# Mutating an antibody Fv against a streptococcal YCII-related domain-containing protein

The starting design is an antibody Fv whose heavy-chain CDRs sit against loops and neighbouring helices of a YCII-related domain-containing protein from Streptococcus. All structures and outcomes are computed predictions, untested by experiment.

Target: MNDNAKKMAEKPIETNAFLISTQLKNVEISPEILEKEYEVSNRWHEEGLIENLFARVENDALGGGILVMRVKTLEEAEARMSELPLAPYFEKIDYEAIDKIY

Starting design: VH: QVQLVQSGAEVRKPGASVTVSCKTSGYTFDDNGIVWVRQAPGQGLEWMGVIYIHGDEKYFAQKFKGRVTLTRDTSTSTVFMELSSLRSDDTAIYYCARSEFIKGYYSTGSLIAFWGQGTLVTVSS VL: DIVMTQSPLSLPVTPGEAASISCRSSQSVQSFLGYKFLDWYLQKPGQSPQLLIYLASNRATGVPHRFSGSGSGTEFTLKISRVEAEDVGVYYCMQSLKGYTFGQGTKVEIK

Predicted complex (target, then binder):
Amino acid sequence: MNDNAKKMAEKPIETNAFLISTQLKNVEISPEILEKEYEVSNRWHEEGLIENLFARVENDALGGGILVMRVKTLEEAEARMSELPLAPYFEKIDYEAIDKIY
Amino acid sequence: QVQLVQSGAEVRKPGASVTVSCKTSGYTFDDNGIVWVRQAPGQGLEWMGVIYIHGDEKYFAQKFKGRVTLTRDTSTSTVFMELSSLRSDDTAIYYCARSEFIKGYYSTGSLIAFWGQGTLVTVSS
Amino acid sequence: DIVMTQSPLSLPVTPGEAASISCRSSQSVQSFLGYKFLDWYLQKPGQSPQLLIYLASNRATGVPHRFSGSGSGTEFTLKISRVEAEDVGVYYCMQSLKGYTFGQGTKVEIK
């Protein structure tokens, strides 16, 4: 039996991050607001607040984003997401509590 | 069908302000930006600015910053362009036009497919 | 600002002839992913401008196939394979990568 697999199965699971998925409204978004959005997300990545940012692809266009945010509460995740330049353009934001296994 | 109908011709003295309206129909007002372009007599086209309606985001050509105000009225689907501190070289035809977004990675590249009929603004001393 | 330079500025043509208008930008109008933010407009006498070509080579709705666009980077061309009387007017290129900037215009007229 794989000893590493046994150790992983015994680890307690706790909320250490949030998987956040966004969907954009189908309205025109200026290139300028998108540039500001990526300035914020780049800063978050440099600060270690987020691990990744993925663009959702919808009919070969930007449909929203997917990111992993290193915060322990939904309240903190929501507060950070409200800071984004794209906040008025989100149709939907889904939050899932997660814990990193690898 | 998409239509942009502009207010009528205006005459102003130097130093005054003018407002041109652009009433839209045939689409959801909130979905697209409105671009403003002018053309002095015998001259080419000159971009002034753009308003993206949904977010009320406004961007201006450097030449016009501080003199141009763009506003929207969603209840009437109308955009307003105000040009202040008028000079005689502001005499021109002023156009509004709807920007289109082209779906792509980062780019919602703008193309300007639907234009208003133009509004002559004459600034005479 | 990106400066757009057209040539020629005046283009007299005989009906049925081909016409070619070039547009040069002071810097590339291609995005990171290769989109060419270069459009062509026609302003017929007494009319508002109308879109002919977007993203360098795509014809706008209702534009005849005698109009074609090409180019990349900083150099772009509009071609009219057989000029008709209704094609007279001023042709403008425009970049939309960083704000909007029009070329000076090319006046096409029947000689």

Numbering is sequential along each chain and follows no antibody scheme. Target E28 hydrogen-bonds to heavy-chain S99 and the backbones of heavy-chain D31 and G33, while heavy-chain Y52 and F101 pack around it. CDR-H2 also reaches target P88 and Y89, and CDR-H3 reaches target L62. Each trial is compared with the parent, the best design so far.

## 1. Heavy-chain S99Y

Heavy-chain S99, in CDR-H3, hydrogen-bonds to target E28. With tyrosine there, the Fv is predicted to bind more weakly, and the parent stays. No reliable pose emerges, but the ring may be too bulky for this position.

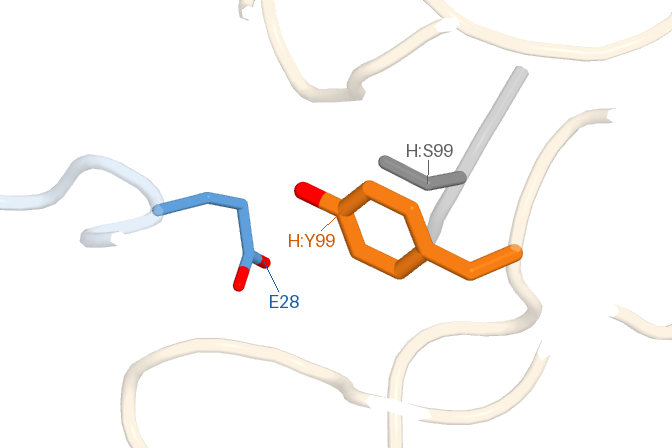
Heavy-chain S99Y beside target E28, with the old side chain gray, the new one orange and the target blue. Here and below, any dashes link polar atoms that lie close in one sampled model; the text follows the consensus of the predictions, so the two can differ.

## 2. Heavy-chain H54M, G55W and K103F

Heavy-chain H54 lies against target K25, V27 and Y89 and hydrogen-bonds to the P88 backbone. Heavy-chain G55 grazes target Y89, and heavy-chain K103 grazes target D60 and A61. The variant is a far poorer predicted binder and is dropped. It cannot be placed with confidence, and no single mutation can be blamed.

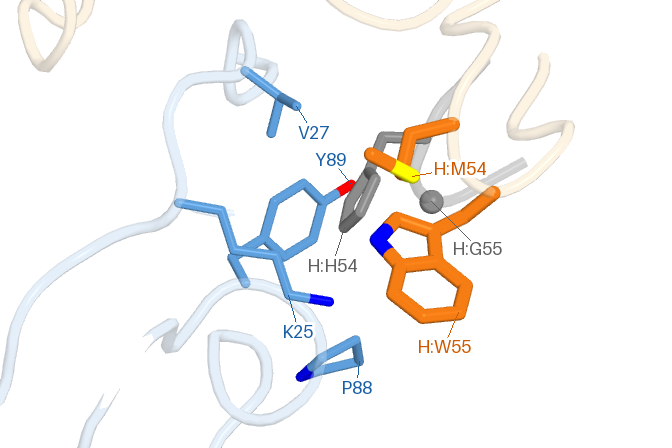
Heavy-chain H54M and G55W with target K25, V27, P88 and Y89.

## 3. Heavy-chain E100N, K103Y and G104W

Heavy-chain E100 brushes target E28, heavy-chain K103 brushes target D60 and A61, and heavy-chain G104 shares a backbone hydrogen bond with target L62. Predicted binding is about unchanged, so the parent stays. In a shifted pose, heavy-chain W104 meets target L34 and L62, and light-chain F32 meets target Y38. This hydrophobic packing may offset the lost backbone bond.

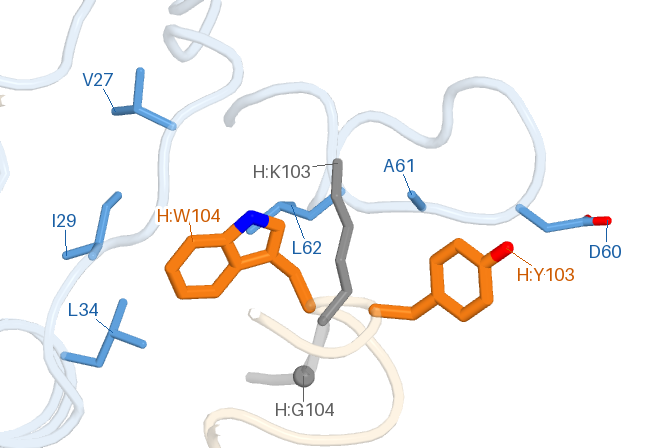
Heavy-chain G104W and K103Y near target L34, D60, A61 and L62, with the parent overlaid on the new pose.

## 4. Heavy-chain Y106Q

Heavy-chain Y106, in CDR-H3, makes only marginal contact with target L34. The glutamine variant is predicted to bind more tightly and becomes the parent. Heavy-chain Q106 lies against target N26 and V27 and forms a backbone hydrogen bond with target I29, while heavy-chain Y105 gains contact with target A61. The slimmer, flexible side chain probably lets the loop settle closer.

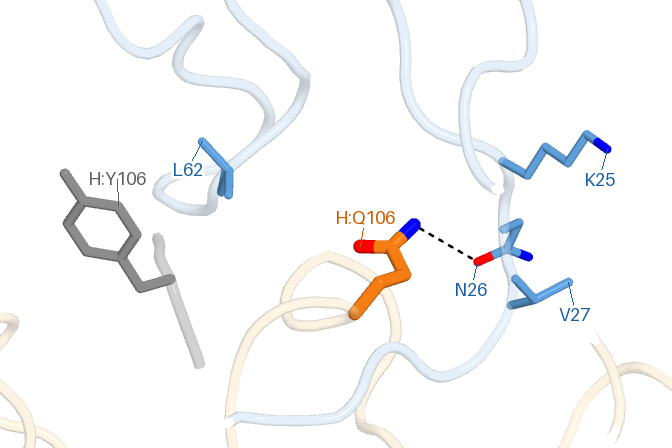
Heavy-chain Y106Q near target K25, N26, V27 and L62, with the earlier binder overlaid on the new pose.

## 5. Heavy-chain S99R

Arginine replaces the heavy-chain serine that hydrogen-bonds to target E28. The result is a poorer predicted binder and is not kept. Heavy-chain R99 packs against target E28 and forms a salt bridge with it, so the contacts do not explain the loss.

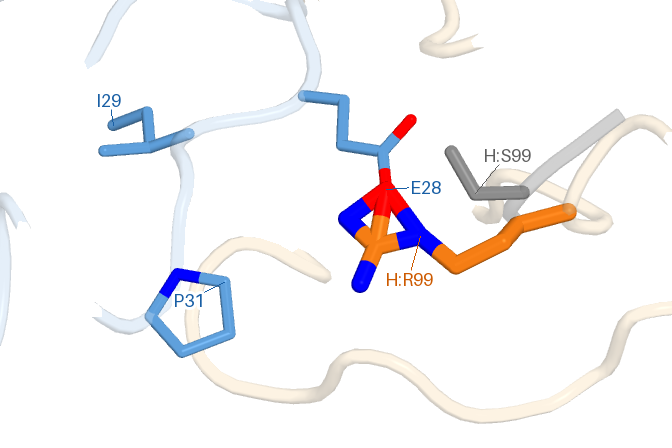
Heavy-chain S99R near target E28, I29 and P31, with the parent overlaid on the new pose.

## 6. Heavy-chain D31Q, H54F and F101P

Heavy-chain D31 pairs backbones with target E28. Heavy-chain H54 contacts target K25, V27 and Y89, with hydrogen bonds to K25 and the P88 backbone, and heavy-chain F101 covers target N26, V27 and E28. Together the mutations give a better predicted binder, which is carried forward.

The pose shifts. Heavy-chain Q31 keeps the backbone bond and adds target N26, heavy-chain F54 keeps the packing without the hydrogen bonds, and heavy-chain P101 touches only target E28. Heavy-chain K103 and G104 engage target D60, which light-chain Y35 releases. Phenylalanine may suit its largely nonpolar surroundings, though this trial cannot apportion credit.

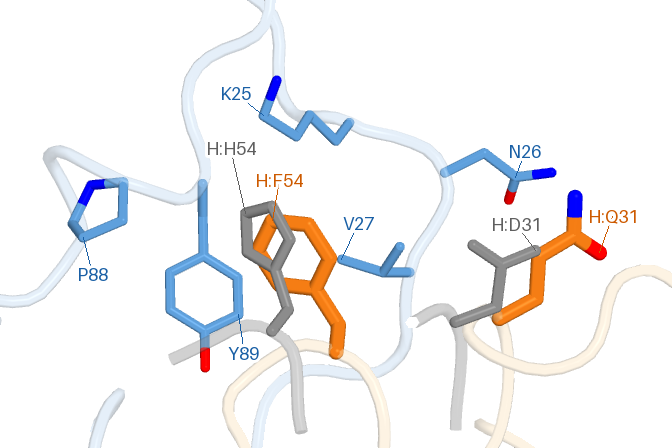
Heavy-chain H54F and D31Q with target K25, N26, V27, P88 and Y89.

## 7. Heavy-chain Q31S, P101F and K103N

Heavy-chain Q31 and P101 rest on target N26 and E28 respectively, and heavy-chain K103 forms a salt bridge with target D60. The variant is a comparable predicted binder, and the parent is retained. The pose moves and the salt bridge disappears, but heavy-chain F101 spans target N26 to E28 and light-chain F32 reaches target Y38. Gains and losses appear to cancel.

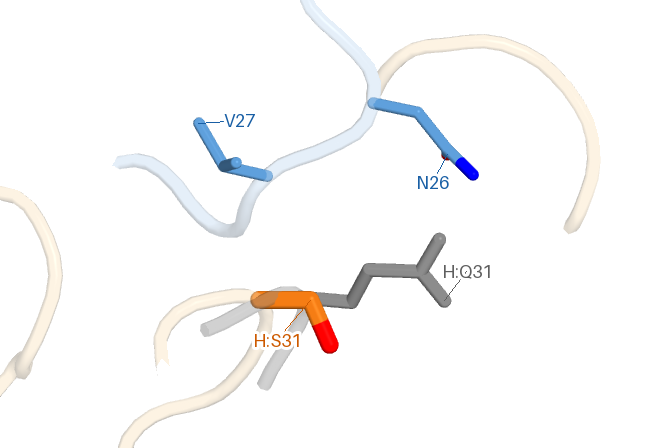
Heavy-chain Q31S with target N26 and V27.

## 8. Heavy-chain E57D and S99R, light-chain S31D

Heavy-chain E57 hydrogen-bonds to target S30 and touches I33, heavy-chain S99 bonds to target E28, and light-chain S31 has no lasting target contact. This combination is predicted to bind more tightly and becomes the parent.

Heavy-chain D57 packs against target S30 and hydrogen-bonds to Y89, heavy-chain R99 forms a salt bridge with target E28, and light-chain D31 still makes no steady contact. Heavy-chain Y52 and F54 add contacts with target I29 and P88 respectively. Since S99R alone is unfavourable in trial 5, either its effect depends on its surroundings or the other mutations outweigh it.

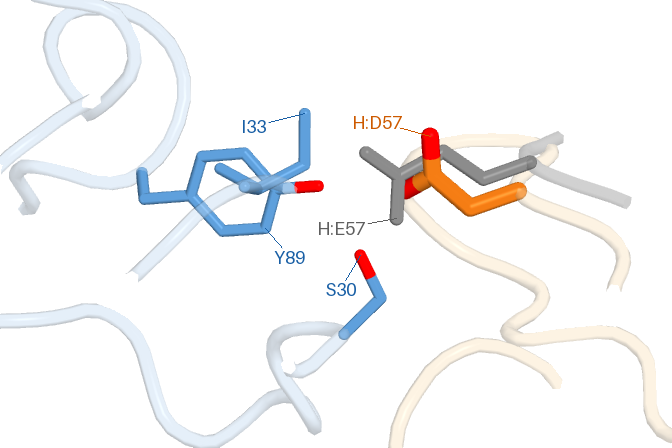
Heavy-chain E57D with target S30, I33 and Y89.

## 9. Heavy-chain Q31Y, F54V and G104N

Heavy-chain Q31 contacts target N26 and E28, heavy-chain F54 covers target K25, V27, P88 and Y89, and heavy-chain G104 pairs backbones with target D60. The variant is predicted to bind much more weakly and is discarded. Its pose is uncertain. Valine may cover too little of the patch, or CDR-H3 may need glycine's flexibility.

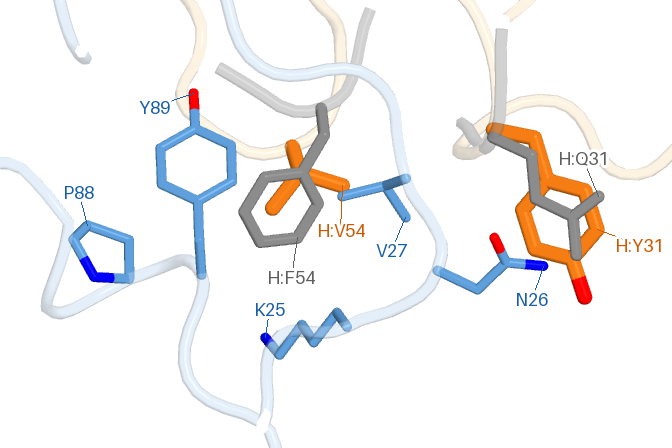
Heavy-chain F54V and Q31Y with target K25, N26, V27, P88 and Y89.

## 10. Heavy-chain D30L, N32K and Y52T

Heavy-chain D30 and N32 only skim the target around E28, whereas heavy-chain Y52 lies along target E28 to P31. A far poorer predicted binder results, leaving the parent in place. No dependable pose is found. Loss of the broad tyrosine ring is a plausible cause, although the CDR-H1 mutations may contribute.

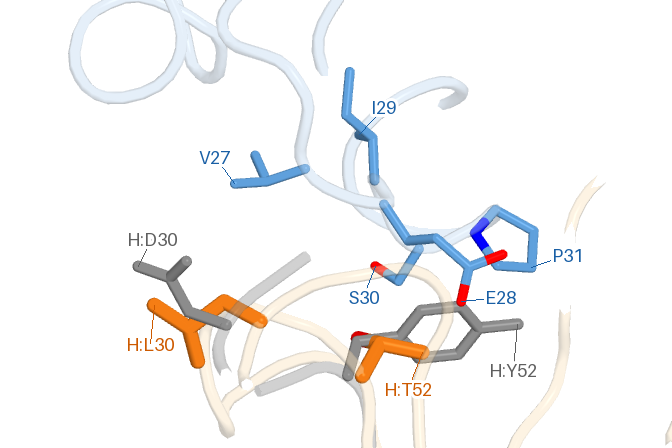
Heavy-chain Y52T and D30L overlaid on the parent's pose, with target V27 to P31.

## 11. Heavy-chain F54W, D57I and S107I

Heavy-chain F54 covers the patch around target V27 and Y89, heavy-chain D57 contacts target S30 and Y89, and heavy-chain S107 touches target P31. The Fv is predicted to bind far more weakly, and the parent stays. Heavy-chain W54 keeps the same partners, but heavy-chain I57 moves to target I33 and heavy-chain I107 loses steady contact. Isoleucine cannot supply the hydrogen bond to target Y89, which may explain part of the loss.

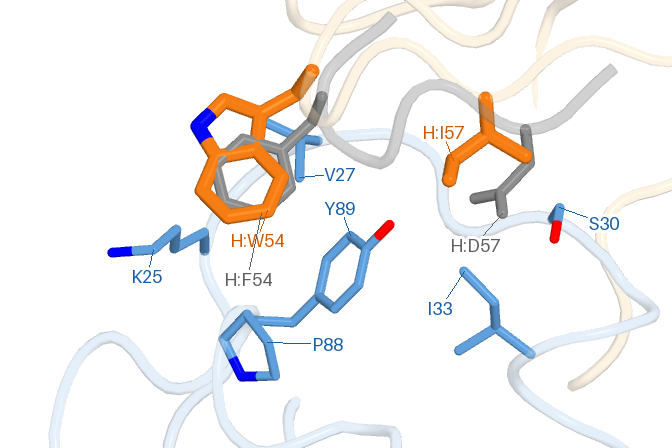
Heavy-chain F54W and D57I with target K25, V27, S30, I33, P88 and Y89.

## 12. Heavy-chain Y52K, G55M and D57K

In CDR-H2, heavy-chain Y52 lines target E28 to P31, heavy-chain G55 grazes target Y89, and heavy-chain D57 bonds to that tyrosine. This much poorer predicted binder is set aside. It has no convincing pose, but paired lysines may fit badly where a ring and an acid sit in the parent.

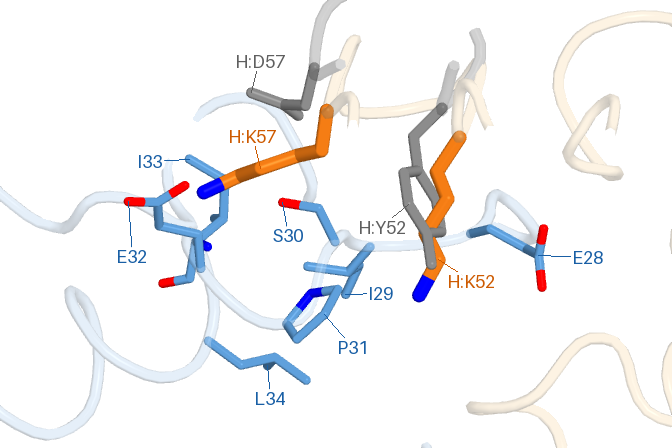
Heavy-chain Y52K and D57K overlaid on the parent's pose, with target E28 to L34.

## 13. Heavy-chain Y52T, D57I and K103S

Heavy-chain Y52, D57 and K103 respectively pack along target E28 to P31, hydrogen-bond to target Y89 and pair with the charge of target D60. The variant is predicted to bind much more weakly and is dropped. Its placement is unresolved, perhaps because these separate anchors weaken together.

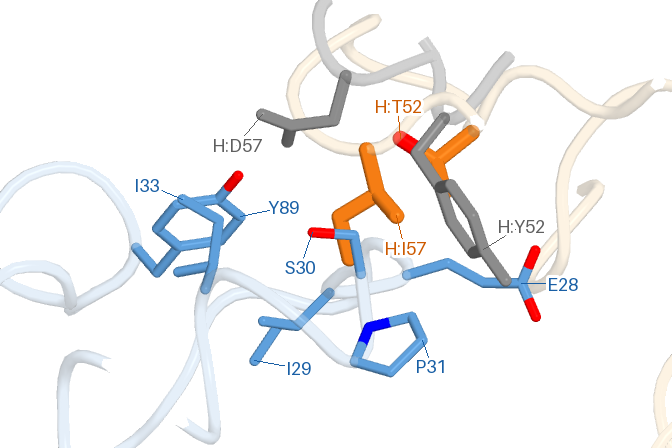
Heavy-chain Y52T and D57I overlaid on the parent's pose, with target E28 to P31, I33 and Y89.

## 14. Heavy-chain D30H, Q31L and F54W

Heavy-chain D30 brushes target V27 and E28, heavy-chain Q31 contacts target N26 and E28, and heavy-chain F54 sits on target K25, V27, P88 and Y89. The mutations yield a far poorer predicted binder with no reliable pose, so the parent stands. Tryptophan may be oversized, consistent with trial 11, but it is never tested alone.

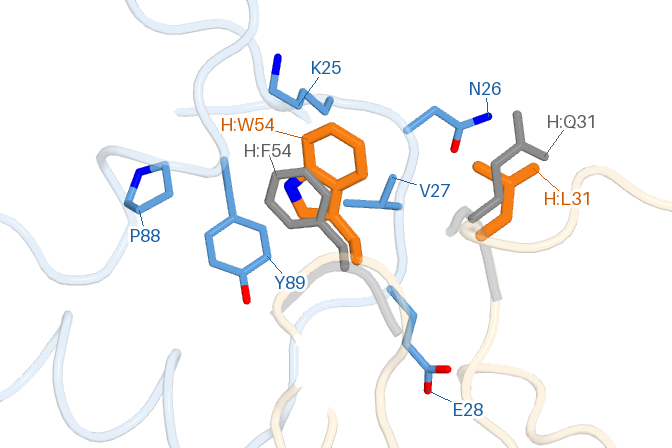
Heavy-chain F54W and Q31L with target K25 to E28, P88 and Y89.

## 15. Heavy-chain G33H, Y52Q and Q106S

The heavy-chain G33 backbone bonds to target E28, which heavy-chain Y52 also flanks. Heavy-chain Q106 now packs against target L34 and L62 and hydrogen-bonds to target Y38. Predicted binding is far weaker, and the variant is rejected. With no trustworthy pose, crowding by histidine and lost packing are only possible explanations.

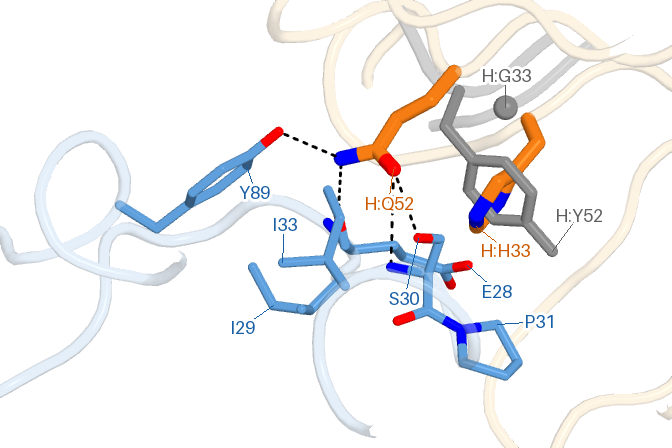
Heavy-chain Y52Q and G33H with target E28 to P31, I33 and Y89.

## 16. Heavy-chain Q31H, Y52M and K103H

Heavy-chain Q31 and Y52 line the target between N26 and P31, and heavy-chain K103 pairs with target D60. The variant is a much poorer predicted binder and is not kept. Its pose is again uncertain. Methionine may not replace a flat ring, and mostly neutral histidine is unlikely to preserve the salt bridge.

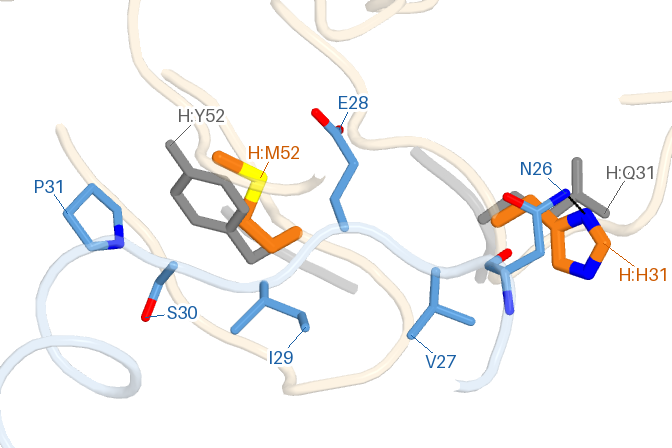
Heavy-chain Y52M and Q31H with target N26 to P31.

## 17. Heavy-chain F54H

Histidine returns in place of heavy-chain F54, which contacts target K25, V27, P88 and Y89. The Fv is predicted to bind more weakly, so phenylalanine stays. Heavy-chain H54 regains the hydrogen bond to the target P88 backbone, but heavy-chain Y52 and D57 lose packing against target P31 and S30, and the salt bridge to target D60 disappears. This isolated mutation suggests that nonpolar packing here is worth more than the hydrogen bond.

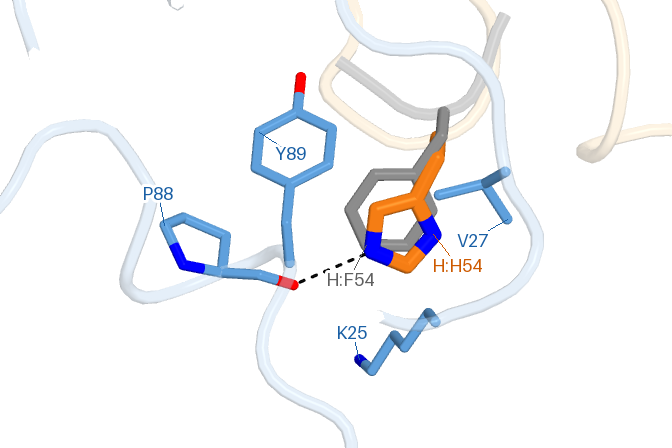
Heavy-chain F54H with target K25, V27, P88 and Y89.

## The resulting design and what the target favours

The best design comes from trial 8 and carries heavy-chain D31Q, H54F, E57D, S99R, F101P and Y106Q with light-chain S31D. It is predicted to bind far more tightly than the start, with moderate confidence in the modelled interface.

Final design: VH: QVQLVQSGAEVRKPGASVTVSCKTSGYTFDQNGIVWVRQAPGQGLEWMGVIYIFGDDKYFAQKFKGRVTLTRDTSTSTVFMELSSLRSDDTAIYYCARREPIKGYQSTGSLIAFWGQGTLVTVSS VL: DIVMTQSPLSLPVTPGEAASISCRSSQSVQDFLGYKFLDWYLQKPGQSPQLLIYLASNRATGVPHRFSGSGSGTEFTLKISRVEAEDVGVYYCMQSLKGYTFGQGTKVEIK

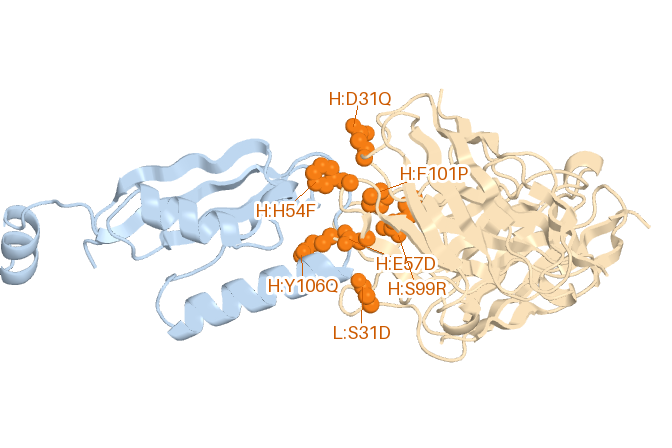
The final complex, with the target pale blue, the binder pale orange and side chains that differ from the start as orange spheres.

The predictions favour a heavy chain that encloses target E28, using backbone bonds from its Q31 and G33 and packing from its Y52 and P101. Heavy-chain R99 adds a salt bridge there but shows no benefit alone. The clearest heavy-chain preferences, each isolated by a single mutation, are glutamine over tyrosine at 106 and phenylalanine over histidine at 54. Around these, the favoured design has polar anchors: heavy-chain D57 to target Y89, heavy-chain Y59 to target S30, and heavy-chain K103 and G104 to target D60.

The predictions argue against tyrosine at heavy-chain 99. They also disfavour replacing heavy-chain Y52, placing methionine, valine or tryptophan at heavy-chain 54, and placing isoleucine or lysine at heavy-chain 57, although these last warnings rest only on combined mutations.